# Designing a minibinder for a DUF4286 protein

The target is a DUF4286 domain-containing protein from Cytophagales.

Target sequence: MILYNVTSSIEPEIADEWLVFMRETHMPEVMATGFFIRSQLCRLLDEEEGGITYAAQYYCTSLEQLEEYQRVCAPGLRTDLEIRFPGQYVSFRTVLEVVE

Starting binder: MIRIRLIPDGLENFPVTILSDDDEAIDKMFEERAKVVAEHMDPKTAKRMLKLLKKDKKLIKEIVEEMKEEMKR

A model of the two together, with the target as the first chain:
């Protein structure tokens, strides 16, 4: 099982609009690629100042599937998000794999 | 054992994979990433990303613990 986690810090002024876009457009488009079997959007609840923090989490069955997604689909999807919210968020991507 | 790979925006040339899931290994991984951010990004962006890295490290540790519990079932 592979977890693809994208943690983002969003400027407060656009956070509501970013959330709507993520839930109604971006994440549905990611799921429509067929590479992921499950997704969820989590808000990180902390007391520190700064932007609002979300983690978009996607599950797939193999690292090969994720690498194909990142090669074929991710550049366009990432560009669409950046065009919509230019310079208004930053993200880190983490891949976790259970290896016995 | 959980393999962790970081793929941050603008630092695609510095992926990190570890084969350990203990707190010390995760700390070292995020420390190395923080150095890369500080060296390769403009000061404004680096400041934002370093703050996010601290939050992300805490989240990743919680996810790793949750995955360990699921493996024991």
């Amino acid at each position: 099982m592979i977890l693809y986690n994208v943690t983002s810090s969003i400027e407060p002024e656009i956070a509501d609009e970013w959330l709507v876009f993520m839930r109604e457009t971006h994440m549905p488009e990611v799921m429509a690629t067929g590479f992921f079997i499950r997704s969820q959007l989590c808000r990180l609840l902390d007391e520190e100042e700064g932007g609002i923090t979300y983690a978009a989490q996607y599950y797939c069955t193999s690292l090969e599937q994720l690498e194909e997604y990142q090669r074929v689909c991710a550049p366009g999807l990432r560009t669409d998000l950046e065009i919509r919210f230019p310079g208004q968020y930053v993200s880190f991507r983490t891949v976790l794999e259970v290896v016995e | 054992m959980i393999r962790i790979r970081l793929i941050p925006d603008g630092l695609e040339n510095f992926p990190v994979t570890i084969l350990s899931d203990d707190d010390e290994a995760i700390d070292k991984m995020f420390e190395e990433r923080a150095k890369v951010v500080a060296e390769h990004m403009d000061p404004k962006t680096a400041k934002r990303m370093l703050k996010l890295l601290k939050k992300d490290k805490k989240l990743i540790k919680e996810i790793v613990e949750e995955m360990k519990e699921e493996m024991k079932r």

Every structure and binding outcome here comes from computational prediction rather than measurement.

## P to Q at position 8, M to W at position 71

Problem: Which binds more strongly, this variant or the starting design, our first reference?

Solution: Neither; they are predicted to be equivalent. On the binder's first strand, Q8 adds a hydrogen bond to the backbone of target S91 and touches target F92, where proline had no steady partner. On the second helix, W71 meets target V98 as methionine did. The added contacts bring no net gain, and the reference stays.

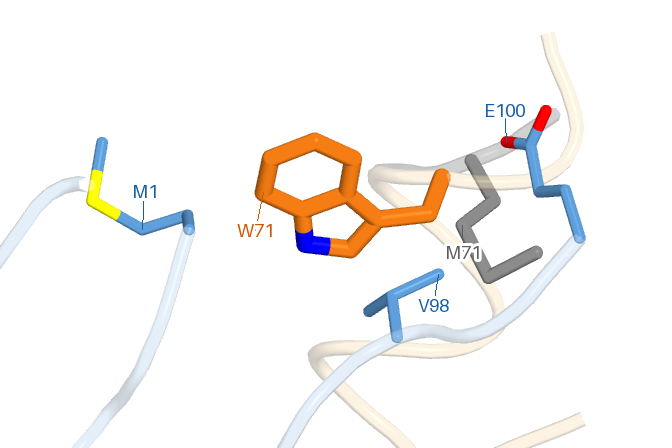
M to W at position 71 near target M1, V98 and E100, with the old side chain gray, the new one orange and target residues blue. In every panel, a dashed line is a polar contact in that particular model; the text counts only contacts that most of the models share.

## I to W at position 7, M to V at position 49

Problem: What do these replacements do to binding?

Solution: They weaken predicted binding and are dropped. The binder's strand residue 7 keeps its backbone hydrogen bond with target R93 and its contact with target V95. Its helix residue 49 still touches target V90 and F92. These unchanged contacts leave the loss unexplained.

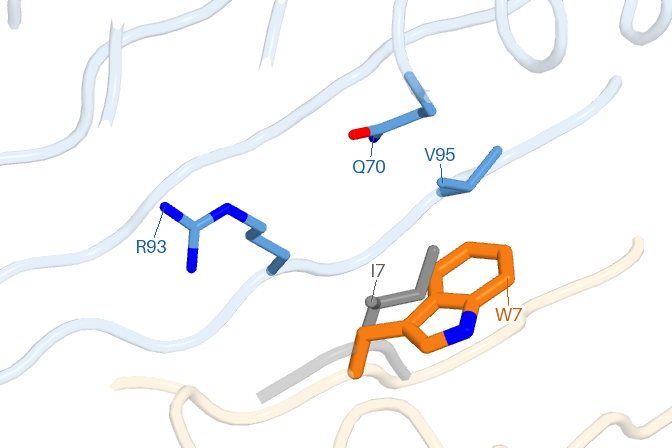
I to W at position 7, beside target Q70, R93 and V95.

## R to M at position 5

Problem: Would removing this charge disrupt binding?

Solution: No, modelled binding looks undisturbed. This strand residue loses its salt bridge to target E67 but keeps its backbone bond with target V95, and now rests against that valine. The nonpolar contact may offset the loss. The reference stays.

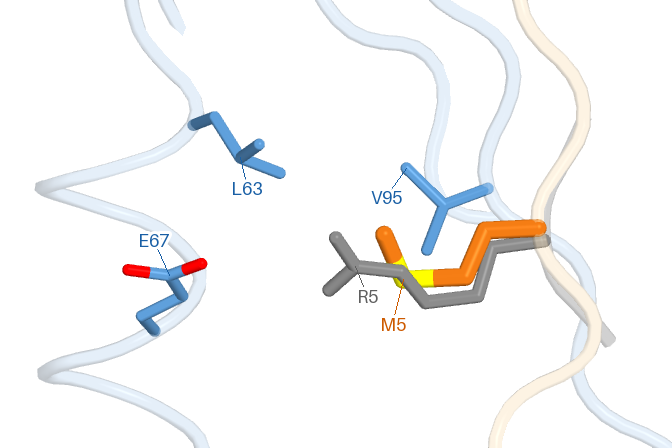
R to M at position 5, near target L63, E67 and V95.

## M to I at position 1

Problem: Does isoleucine here favor binding or disfavor it?

Solution: Neither, the prediction suggests. Both residues begin the binder's strand with a backbone hydrogen bond to target V99. Isoleucine also leans on that valine, without evident benefit, so methionine remains.

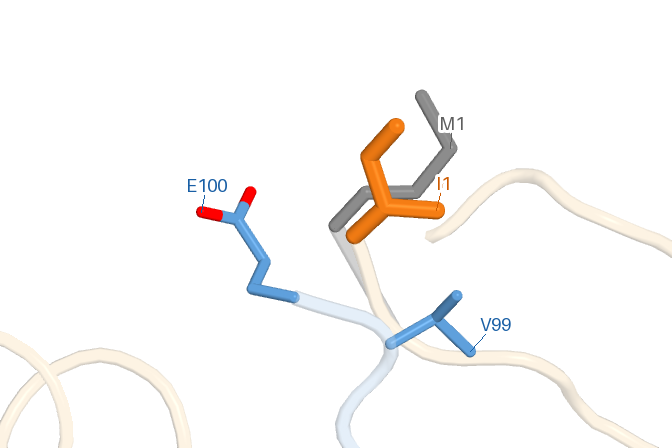
M to I at position 1, beside target V99 and E100.

## I to Q at position 60

Problem: Is this variant an improvement over the reference?

Solution: No, it is a predicted step backward. From the binder's second helix, I60 lies against target T94 and L96, while glutamine reaches only T94. Binder V37 also loses touch with target F92. A polar amide probably suits this largely nonpolar patch poorly, and isoleucine stays.

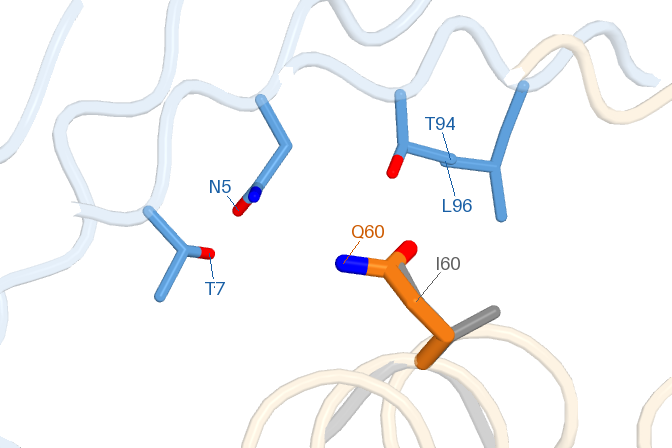
I to Q at position 60, among target N5, T7, T94 and L96.

## K to T at position 55

Problem: Which binds more strongly, the threonine variant or the reference?

Solution: They look equivalent in the prediction. On the binder's second helix, K55 forms a salt bridge with target D46 and a hydrogen bond with target T53. Threonine trades these for contact with target L44, while binder K51 pairs with target E49, perhaps compensating. The reference is unchanged.

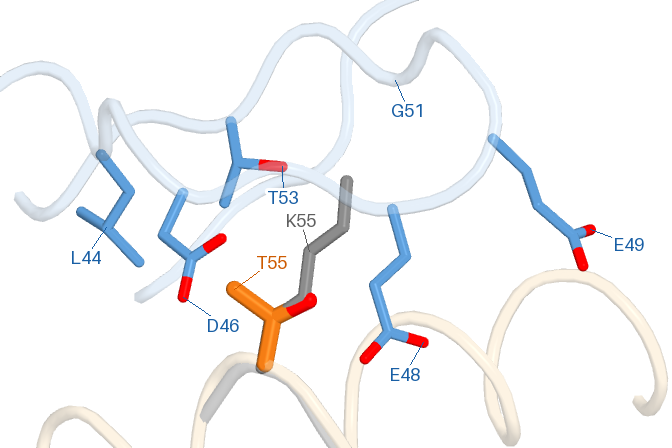
K to T at position 55, near target L44, D46, E49 and T53.

## M to F at position 1, P to A at position 8, K to I at position 51

Problem: What does this trio do to binding?

Solution: It strengthens predicted binding, and the variant becomes the reference. On the binder's second helix, I51 settles against target E49, where lysine had no steady contact. Binder F1 keeps the backbone bond to target V99, and A8, like proline, has no lasting partner. Removing proline may help the strand, but the three effects cannot be separated here.

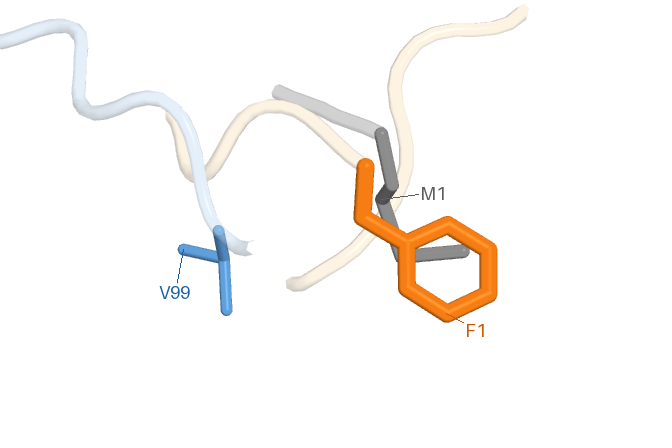
M to F at position 1, beside target V99.

## F to G at position 1

Problem: Would losing the aromatic ring disrupt binding?

Solution: No, computed binding holds steady. Contacts shift elsewhere, but the hydrogen bond to target V99 runs between backbones and survives without a side chain. The reference keeps F1.

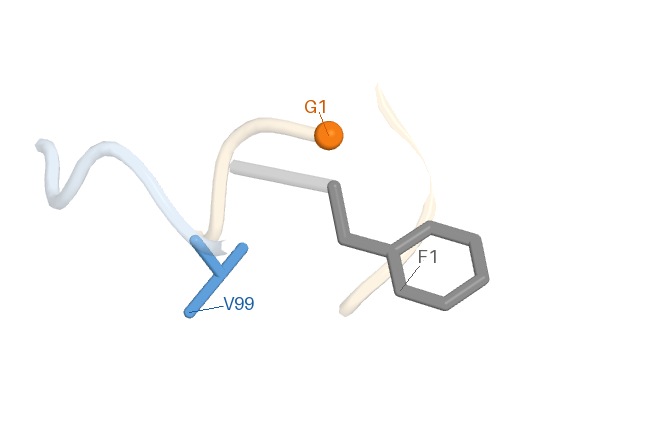
F to G at position 1, next to target V99.

## I to T at position 4, K to R at position 55

Problem: Does this pair favor binding or disfavor it?

Solution: It strongly disfavors predicted binding and is discarded. The binder's strand residue I4 grazes target T94, V95 and L96, whereas threonine brushes only T94. Binder R55 adds hydrogen bonds to the backbone of a target loop but gives up lysine's salt bridge with target D46. Threonine at 55 lost that bridge harmlessly, so a more polar position 4 or arginine's bulk may matter more.

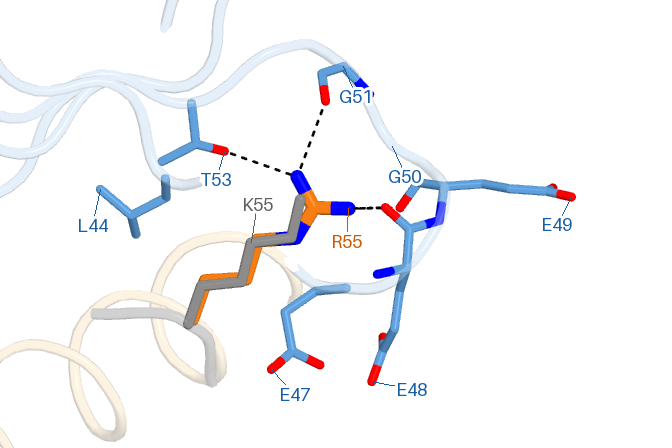
K to R at position 55, near target E48, E49, G51 and T53.

## F to M at position 1

Problem: Is restoring methionine an improvement over the reference?

Solution: No, it is predicted to be on par, and F1 stays. The backbone bond with target V99 persists. This suggests that the earlier trio's gain owes more to binder A8, I51 or both.

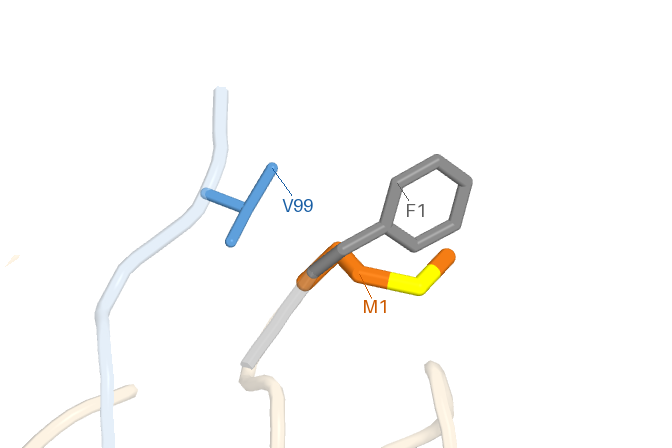
F to M at position 1, beside target V99.

## I to Q at position 7, V to W at position 37, I to K at position 60

Problem: Which binds more strongly, this variant or the reference?

Solution: The reference, by a wide predicted margin, so it stays. Its I7 touches target R93, its V37 on the first helix meets target F92, and its I60 covers target T94 and L96. The variant cannot be placed reliably on the target, so its contacts are unknown. A charge at 60 is a plausible culprit, given the glutamine result there, though the other replacements may contribute.

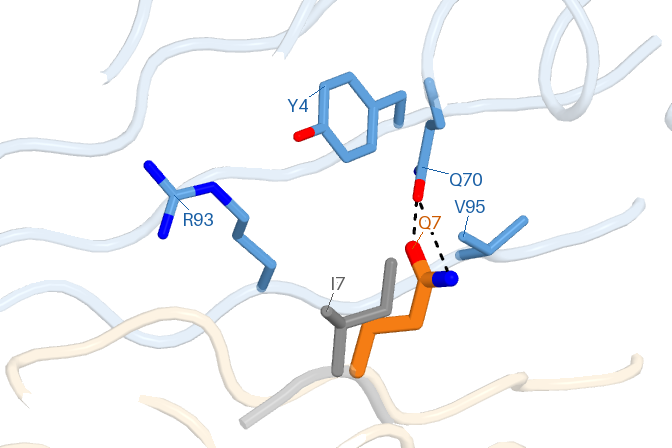
I to Q at position 7, with target Y4, Q70, R93 and V95.

## I to Y at position 7, R to Q at position 33

Problem: What do these two replacements do to binding?

Solution: They greatly strengthen modelled binding, making this variant the reference. Binder Y7 retains isoleucine's contacts with target R93 and adds a hydrogen bond to target Q70, which isoleucine's side chain cannot make. On the binder's first helix, Q33 still touches target F92 but loses arginine's bond to the target R93 backbone. Binder D9 gains a backbone bond with target S91, apparently extending the strand pairing. Neither replacement is tested alone, so the credit belongs to the pair.

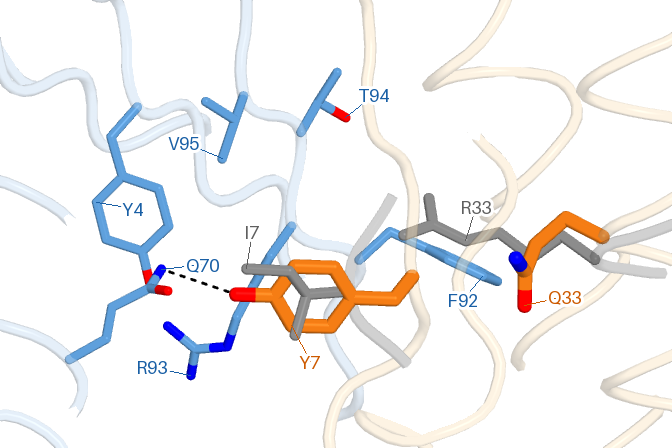
I to Y at position 7 and R to Q at position 33, around target Q70, F92 and R93.

## F to G at position 1, alongside Y7 and Q33

Problem: Would glycine disrupt binding in this reference?

Solution: No, it enhances predicted binding and is carried forward. The backbone bond to target V99 remains, and binder I2 regains a contact with target L96 lost in the previous step, although contacts elsewhere disappear. Glycine may let the strand's end settle. It was neutral earlier, so its benefit seems to depend on the surrounding sequence.

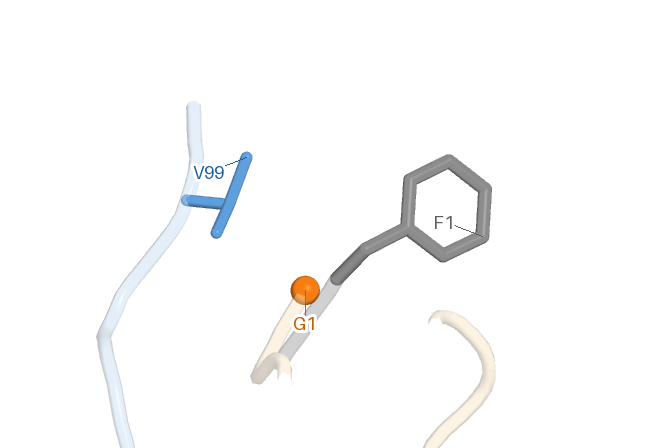
F to G at position 1, shown with target V99.

## L to I at position 59, I to V at position 63

Problem: Do these replacements favor binding or disfavor it?

Solution: Neither, according to the prediction. On the binder's second helix, residue 59 keeps target L44 and adds A55, while residue 63 keeps target L3 and adds L96. Polar links to target E11 and T53 vanish elsewhere, possibly cancelling the extra packing. The reference stands.

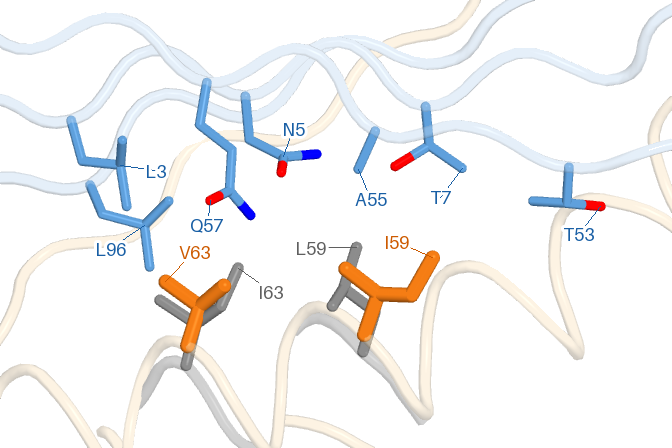
L to I at position 59 and I to V at position 63, near target L3, A55 and L96.

## R to A at position 48

Problem: Is the alanine variant an improvement over the reference?

Solution: No, its expected binding is about the same. On the binder's second helix, R48 forms a salt bridge with target E11, bonds to the target G87 backbone and lies against target V90. Alanine only skims V90. Those polar links may be worth little because water competes for them. The reference retains arginine.

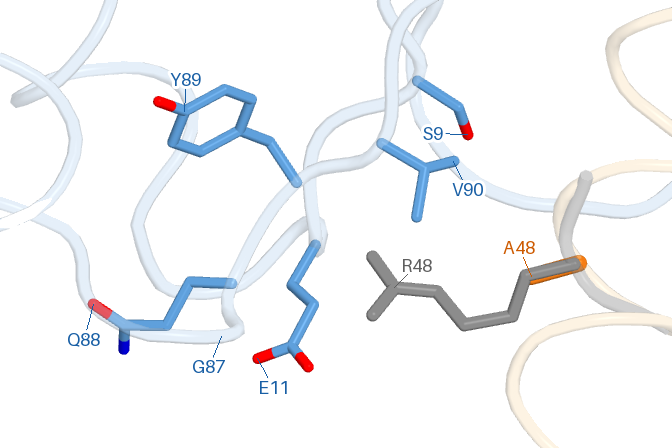
R to A at position 48, near target E11, G87 and V90.

## L to I at position 53

Problem: Which binds more strongly, the isoleucine variant or the reference?

Solution: The reference is predicted to bind far more strongly, so leucine stays. Either residue touches target F92 from the second helix, but with isoleucine, binder V37, M49 and I2 lose contact with target F92, V90 and L96, respectively, while other contacts form. Isoleucine branches closer to the backbone, which may unsettle the helix and its fit around the ring.

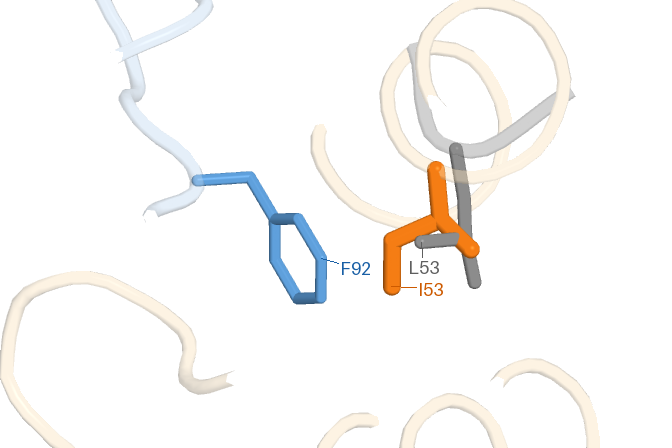
L to I at position 53, beside target F92.

## The final design

The best design carries G1, Y7, A8, Q33 and I51, and is predicted to bind far better than the starting one.

Final sequence: GIRIRLYADGLENFPVTILSDDDEAIDKMFEEQAKVVAEHMDPKTAKRMLILLKKDKKLIKEIVEEMKEEMKR

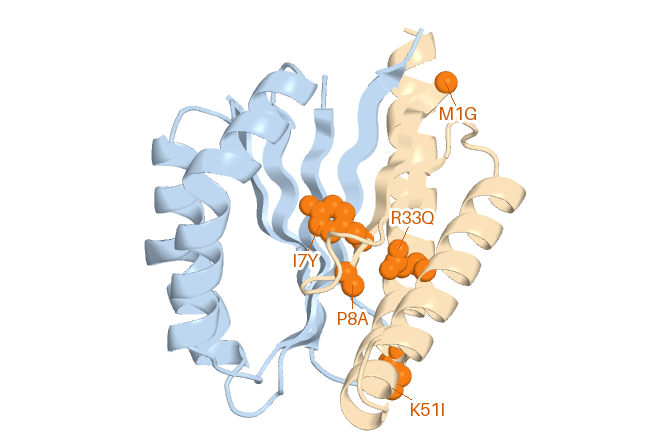
The final complex, with the target pale blue, the binder pale orange and side chains that differ from the start as orange spheres.

## What this target wants from a binder

The predictions favor a binder strand whose positions 1, 3, 5, 7 and 9 pair, backbone to backbone, with target V99, E97, V95, R93 and S91. Position 1 needs no side chain. Tyrosine at 7, reaching target Q70, is favored together with glutamine at 33, and alanine at 8 and isoleucine at 51 also belong to a favored combination.

On the helices, the models favor nonpolar packing: binder V37, M49, L52 and L53 gather around target F92, and binder I60 rests on target T94. The clearest things to avoid are isoleucine at 53 and a polar residue at 60. Binder W7 with V49, and T4 with R55, are disfavored as pairs. By contrast, the charges at binder positions 5, 48 and 55 can each be removed at little predicted cost, which suggests that fit matters more here than any one of those salt bridges.